The starting design was a minibinder of 85 residues, aimed at a DUF3859 domain-containing protein from a mine drainage metagenome.

Target, possibly one domain of the protein: MKRRTCLTMIAMFPWVGASAIENDGARNVDMRGIGLVIVHELAEGAANKEGLQGITETGAQLFASSILNPKNRATGTYAGATIPRLVRVTWREDTTPGDRWTTGKVMGDYTVQVLSRIPREAFDLARAGRKRFLVLTFRIRDDGVDFGWMVRLQDSVPFVALMKGGDL

Starting binder: MQLYVDLENVDQTDEELEIIAENMAKLLVREFGINLEGKDIAGALEQLPDGNILFTLFVRPKDPDDKTRHAYEMVFSKAELKDYL

Computed backbone of the complex, before any changes:
């Protein structure tokens, strides 16, 4: 289980508390009033990953790491973003001396279902109150990707999960 | 780079911590393949409950209408701080 929380990173620095109010005409789910947070991290015990990226069904790079290891982690916060239906997570080895995104042998290639795994109630809850985040976490294993979702308050200290689910 | 510091019982001066943070930021730019074109950055050095140091690199677009925000973090030991001077 992981010891570090996102709360310190997001709550302690004013530029990460983005407003979630947005009219976007989303094709799948109305994200107006919902802030989206994307987290990726290495699972405990997994080997370092090179050239790691998550690509949505539209070809957008949702997250990336040239090197993902037990000590590092990344979070992206978006207003008015469309929730991906799926994310294809790939990583490589032997990416030196070339571009880590296109060189080296592919060592992992896993498709994560996202939209279908988040219950409607989570979106309703994220929209129902004062500024809230829908947090999607991709935890990278050697033999797969664990996906978790959570609805939390944008500014709570301590971090308060209102609802959560998925593999985490 | 703007730097937030919340550390206890460290040997480094404020000036040294700024240098350390700039070098840690360069490391994270490399580790995550961050494109800084059109972006502003800020850093934070914070003490974790176990005594380790959390460095966070915050990246946001210069365009004020783009509300995208990224945070990239890495954990260091107190003993490692001097290696980034």
């Amino acid at each position: 289980m992981k010891r570090r929380t996102c709360l310190t990173m997001i709550a302690m620095f004013p530029w990460v508390g983005a407003s979630a109010i947005e009219n976007d005409g989303a094709r799948n789910v109305d994200m107006r009033g919902i802030g989206l947070v994307i987290v990726h991290e290495l699972a405990e015990g997994a080997a370092n990953k090179e050239g790691l990226q998550g690509i949505t069904e539209t070809g957008a790079q949702l997250f990336a790491s040239s090197i993902l290891n037990p000590k590092n982690r990344a979070t992206g916060t978006y207003a008015g973003a469309t929730i991906p239906r799926l994310v294809r997570v790939t990583w490589r080895e032997d990416t030196t001396p070339g571009d880590r995104w296109t060189t080296g042998k592919v060592m992992g290639d896993y498709t994560v279902q996202v939209l279908s795994r988040i219950p409607r109630e989570a979106f309703d809850l994220a929209r129902a109150g004062r500024k809230r985040f829908l947090v999607l976490t991709f935890r990278i294993r050697d033999d797969g990707v664990d996906f978790g979702w959570m609805v939390r308050l944008q500014d709570s200290v301590p971090f308060v999960a209102l609802m959560k689910g998925g593999d985490l | 780079m703007q730097l937030y510091v919340d550390l206890e019982n460290v040997d480094q001066t404020d000036e040294e911590l700024e240098i350390i943070a700039e070098n840690m930021a360069k490391l994270l730019v490399r580790e995550f393949g961050i494109n800084l074109e059109g972006k502003d950055i800020a850093g934070a050095l914070e003490q974790l409950p176990d005594g380790n140091i959390l460095f966070t690199l915050f990246v946001r677009p210069k365009d004020p209408d783009d509300k995208t925000r990224h945070a990239y973090e890495m954990v260091f030991s107190k003993a490692e701080l001097k290696d980034y001077l």

The binder's fourth strand lay alongside the target's, with R69, A71, E73 and V75 making backbone hydrogen bonds to target T77, T75, R73 and K71. The end of its first helix met the target's S66–I67 loop, with F32 tucked in nearby. Binder E73 and E80 formed salt bridges to target R73 and K71. All structures and binding outcomes here are predictions from modeling, not measurements.

## Candidate 1: M74→W

M74, on the fourth strand, rested against target K71 and N72. Tryptophan was predicted to bind worse. It kept those neighbors, but the binder shifted, losing hydrogen bonds to target N72 and S66 while gaining a salt bridge to R3. The bulky ring may have nudged the helix out of place.

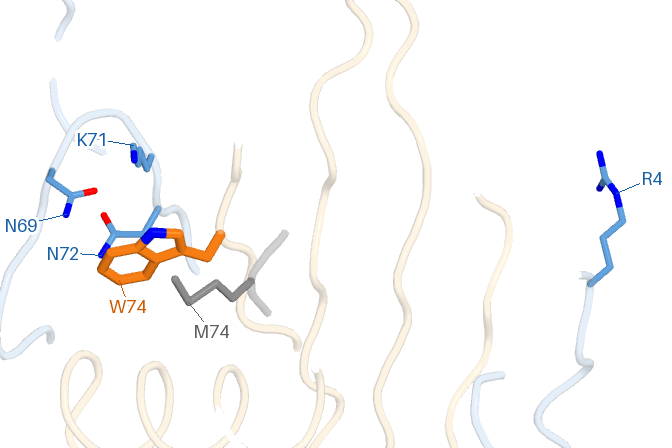
M74→W near target N69, K71 and N72, with the old side chain gray, the new one orange and target residues blue. Only one of the repeated predictions is pictured each time, with dashes for its possible hydrogen bonds; the discussion ignores those that don't recur across predictions.

## Candidate 2: T68→L

Loop residue T68 leaned on target Y78. Leucine left predicted binding about the same and was not kept. It still touched Y78, but binder H70 lost its hold there and G33 lost its bond to target S66, perhaps offsetting a new salt bridge to target R3.

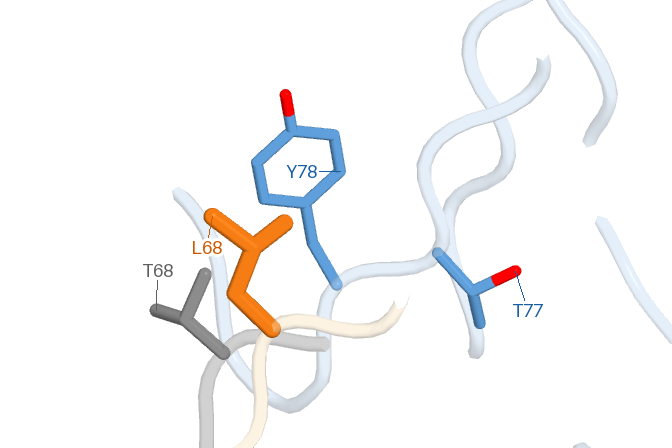
T68→L beside target T77 and Y78.

## Candidate 3: F32→L

F32 nestled among target H40, S65, N72, R73 and A74. The predicted effect of leucine was strongly negative, and the binder could not be placed reliably. A smaller, branched side chain probably cannot fill the space as the flat ring does.

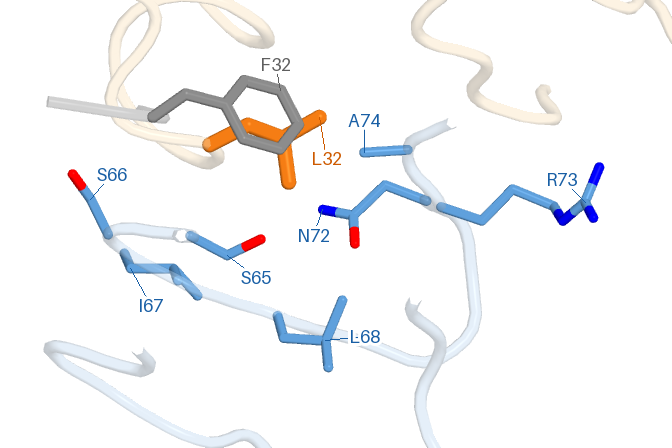
F32→L with target S65–L68 and N72–A74.

## Candidate 4: E31→W, F32→K, E46→Q

Besides F32, this changed E31, which hydrogen-bonded to target S66, I67 and N72, and E46, which was off the interface. The candidate came out far behind in the prediction, with no dependable placement. Putting a charge in the phenylalanine's niche is a plausible cause, though it was not isolated.

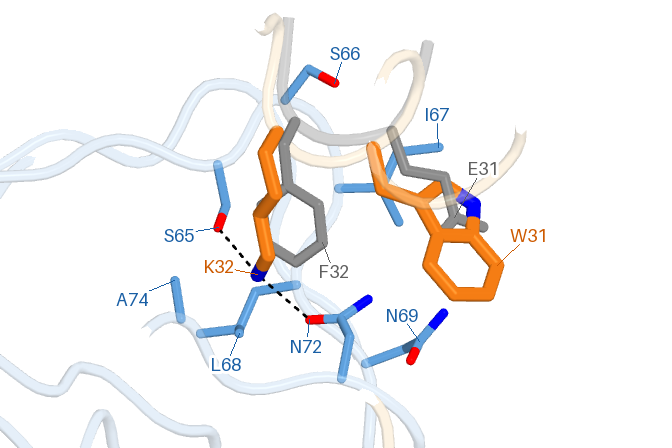
F32→K and E31→W near target S65–N69, N72 and A74.

## Candidate 5: L54→R, R69→G

L54 made no lasting target contact, while R69 paired its backbone with target T77. Together the mutations were predicted to diminish binding sharply, leaving the binder's position uncertain. Glycine may have loosened the pairing strand, or arginine may have disturbed the fold.

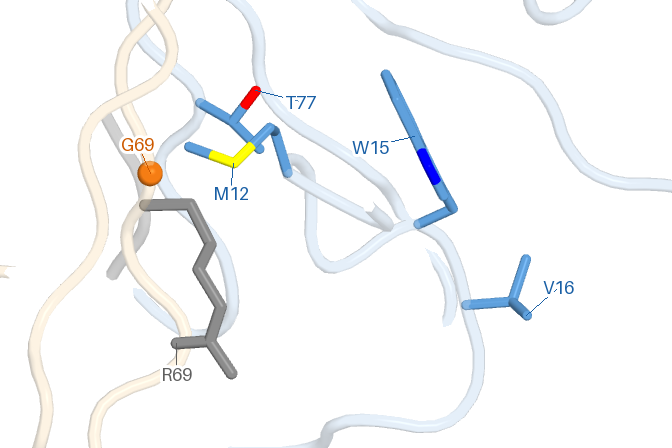
R69→G near target M12, W15, V16 and T77.

## Candidate 6: N9→G

N9 sat in a loop without any persistent target contact. Glycine was predicted to bind better and joined the working design. It made no contact either, but the binder resettled: V5 gained a backbone hydrogen bond to target T5, and M74 left target N72. A more flexible loop may have allowed this.

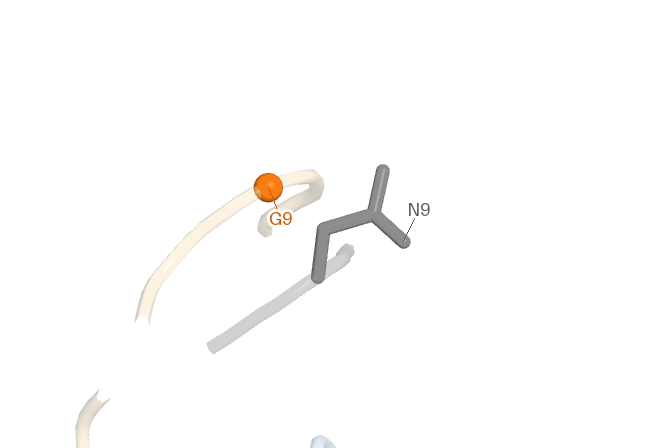
N9→G, with no target residue close enough to draw.

## Candidate 7: A44→F, A71→R

A44 lay off the interface, and A71 paired with target T75. The predicted effect was negative. R71 preserved the backbone pairing and F44 stayed clear of the target, while binder E31 slipped off target I67. These contacts do not reveal which mutation mattered.

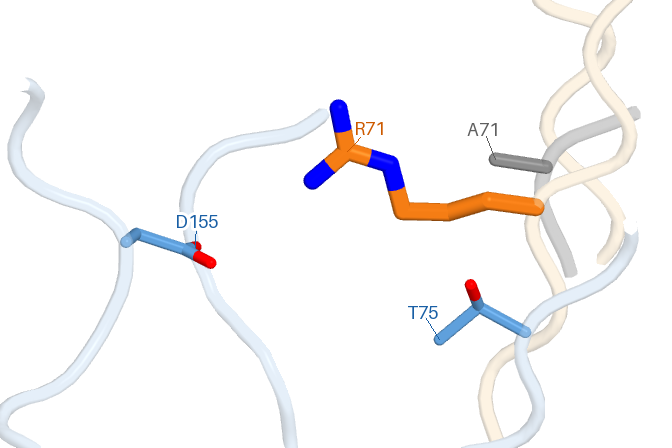
A71→R near target T75 and D155.

## Candidate 8: D6→K, N35→D, H70→Q

D6 grazed the target's N-terminal stretch, and N35 had no regular partner. H70 lay against target G76 and Y78, hydrogen-bonding to the latter. This set was predicted to bind much worse. Q70 only brushed that patch, K6 lost touch, and V5's backbone bond disappeared. Losing histidine's fit against Y78 may have contributed.

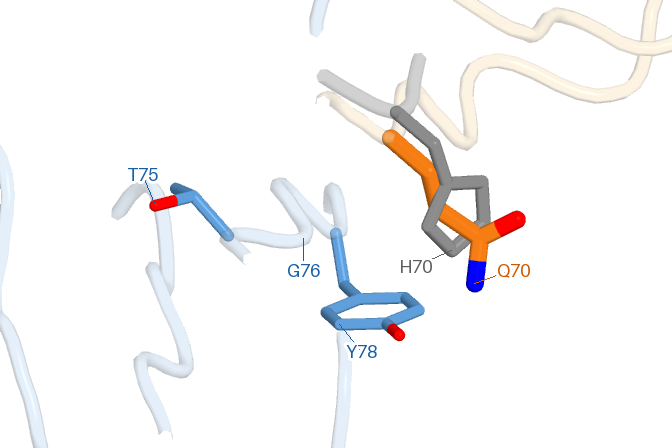
H70→Q beside target T75, G76 and Y78.

## Candidate 9: D6→A, E8→R, H70→Y

D6 and H70 changed again, along with E8, which formed a salt bridge to target R4. The trio fell far behind in the prediction. A6 and R8 held no contacts, and Y70 reached G76 but not Y78. The binder shifted, and F32 left target H40. Both the charge reversal and the lost Y78 bond are suspects.

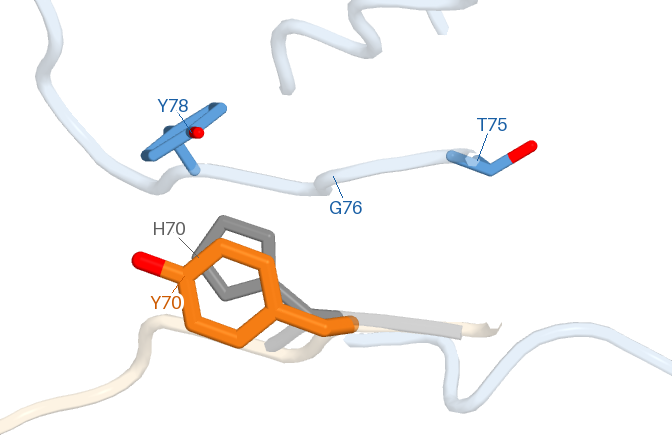
H70→Y beside target T75, G76 and Y78.

## Candidate 10: D11→E, F32→W, A44→V

D11 skimmed target K2, A44 faced no partner, and F32 filled its niche, which now included target L68. The predicted effect was heavily negative, and no reliable arrangement emerged. Tryptophan may be too large here, although the other mutations could share the blame.

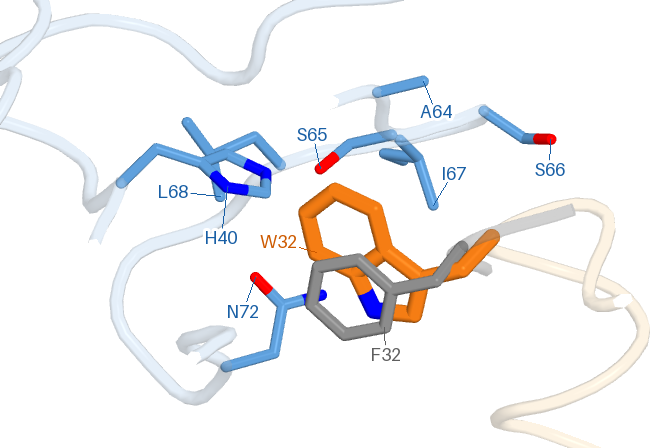
F32→W, laid onto the earlier design's pose, among target H40, A64–L68 and N72.

## Candidate 11: T13→S, G33→D

T13 touched target M1, and G33 lightly met target S66. The pair was predicted to boost binding, and both were carried forward. S13 gave up its contact, while D33 reached target R100 and W101, forming a salt bridge with the arginine. That charge pairing is the likelier explanation, though neither mutation was tried alone.

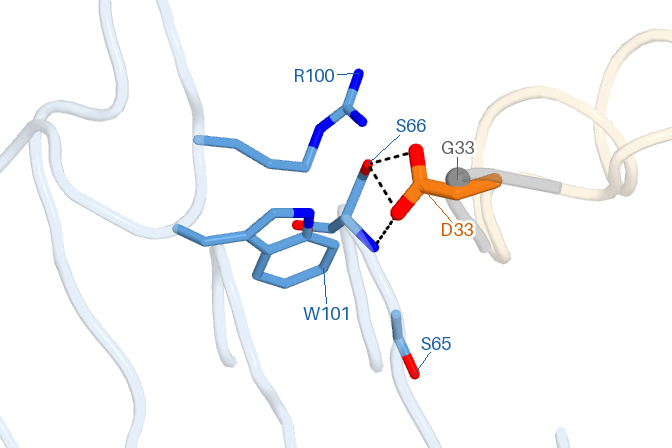
G33→D near target S65, S66, R100 and W101.

## Candidate 12: Q2→W

Q2 made glancing contact with target T8. Tryptophan came out behind in the prediction. Its ring found no stable partner, and the contacts explain little more.

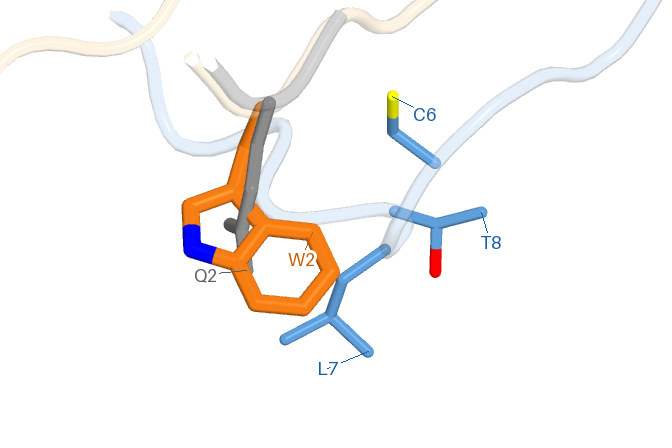
Q2→W near target C6, L7 and T8.

## Candidate 13: R69→E, E73→K

Both residues belonged to the pairing strand, R69 opposite target T77 and E73 salt-bridged to target R73. Reversing their charges was predicted to diminish binding greatly, and the complex could not be modeled with confidence. Lysine facing arginine probably replaced attraction with repulsion, though E69 may also have hurt.

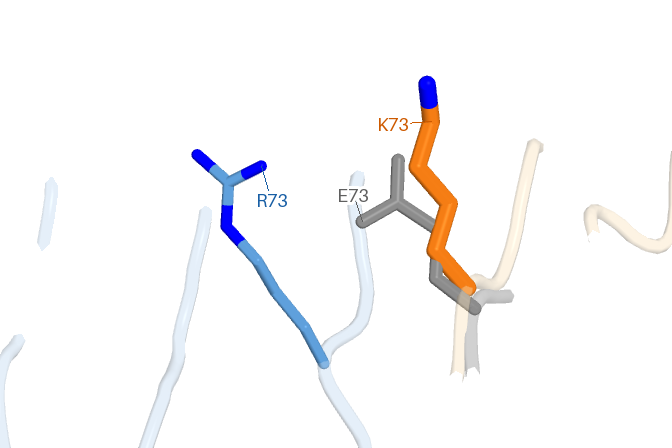
E73→K, laid onto the earlier design's pose, beside target R73.

## Candidate 14: E8→D, F58→W, E73→Y

E8 and F58 now just brushed target M1 and M9, respectively, while E73 held target R73. The candidate was predicted to bind far worse. The binder sat differently, with Y73 pairing to target T75 and W58 meeting target N72. Losing the salt bridge may have let the strand slip out of register.

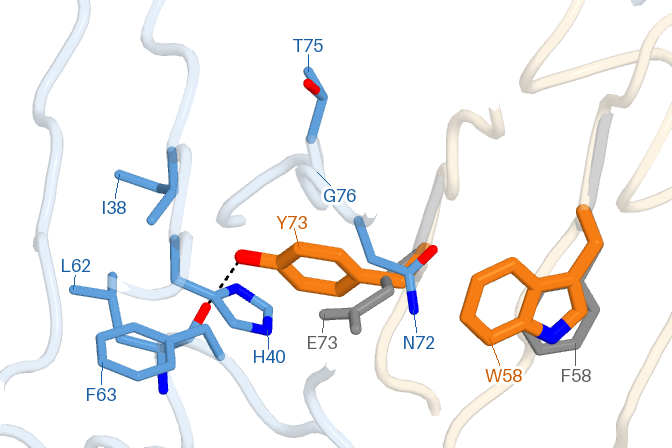
E73→Y and F58→W, with the old binder laid onto the new pose, near target H40, L62, F63, N72 and T75.

## Candidate 15: L3→E, V10→I

L3 grazed target C6 and T8, and V10 had no lasting contact. The predicted effect was strongly negative. Those local contacts were unchanged, but the binder moved, drawing F32 off target L68 and M74 closer to target K71 and N72. This hardly explains so large a drop.

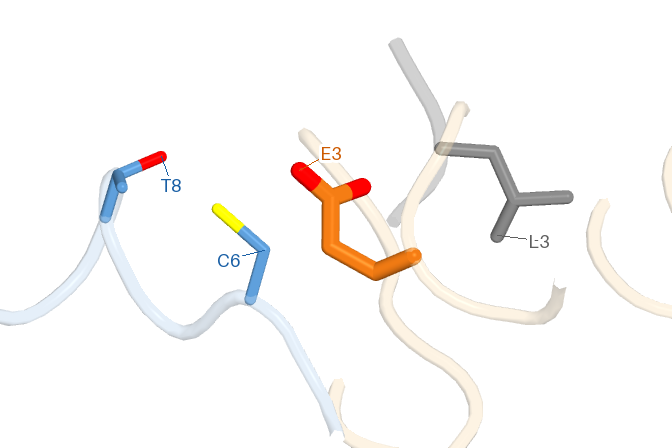
L3→E, with the old binder laid onto the new pose, near target C6 and T8.

## Candidate 16: V5→D, M74→W

V5 rested on target T5, while M74 only skimmed target K71 and N72. This pair came out far behind in the prediction. D5 lost its contact, W74 met N72, and F32 pulled away from target H40 and L68. As in candidate 1, tryptophan may have displaced the helix.

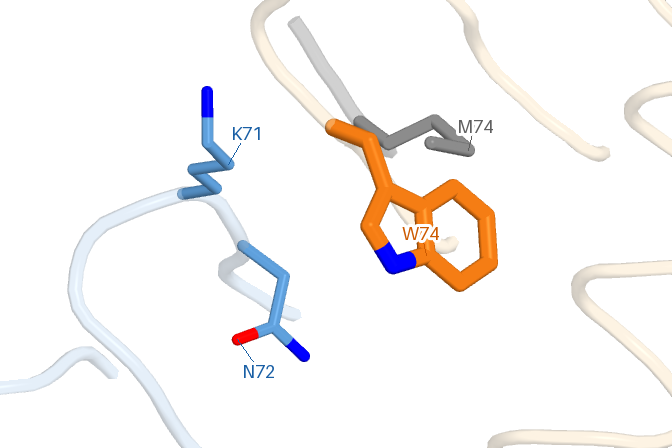
M74→W beside target K71 and N72.

## Candidate 17: T68→N, A71→E, M74→Y

T68 leaned on target Y78, A71 paired with target T75, and M74 sat loosely by target K71 and N72. The combination came out ahead in the prediction and became the working design. N68 added a hydrogen bond to the backbone of target A79, E71 kept the pairing, and Y74 settled against K71 and N72. The extra bond and closer packing may both have helped, but the credit cannot be divided.

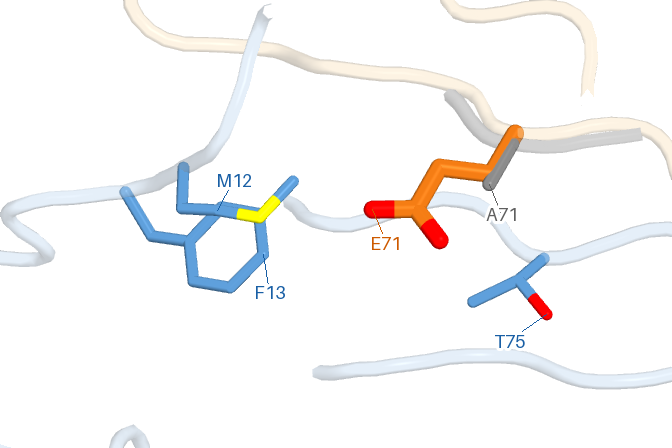
A71→E near target M12, F13 and T75.

## Candidate 18: G9→F, Y74→W

G9 had no target partner, and Y74 lay against target K71 and N72. Enlarging both was predicted to diminish binding substantially. F9 grazed target K2 and W74 extended to target N69, but binder R30 lost its hydrogen bond to target S66. Crowding by tryptophan and a stiffer loop are both plausible causes.

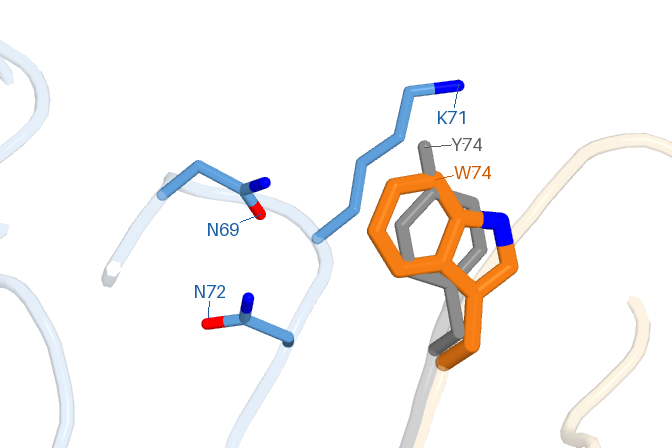
Y74→W beside target N69, K71 and N72.

## What this target wants

Candidate 17 was the best overall, predicted to bind far better than the start, with a confidently modeled interface. It carried N9→G, T13→S, G33→D, T68→N, A71→E and M74→Y.

Final binder: MQLYVDLEGVDQSDEELEIIAENMAKLLVREFDINLEGKDIAGALEQLPDGNILFTLFVRPKDPDDKNRHEYEYVFSKAELKDYL

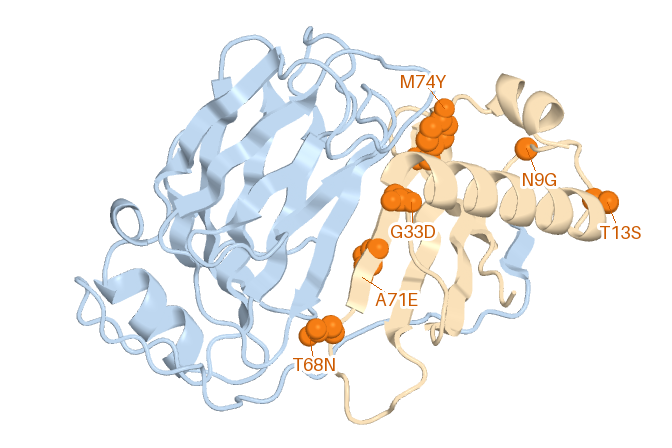
The final complex, with the target pale blue, the binder pale orange and side chains that differ from the start as orange spheres.

The predictions favor a binder strand paired along target K71–T77, with binder R30 and E31 hydrogen-bonded to the S66–I67 loop. Phenylalanine suits binder position 32, where leucine alone was very costly. Histidine at 70 fits target Y78, and glutamates at 73 and 80 complement target R73 and K71.

Around that core, the predictions favor glycine at 9 and, with evidence only from combinations, aspartate at 33, asparagine at 68, glutamate at 71 and tyrosine at 74. In the final model D33 touched target W101, but its salt bridge to R100 did not persist.

The changes to avoid are tryptophan at 2 or 74 and replacing F32. Every candidate that altered R69, H70 or E73 was also predicted to bind far worse, although each carried other mutations.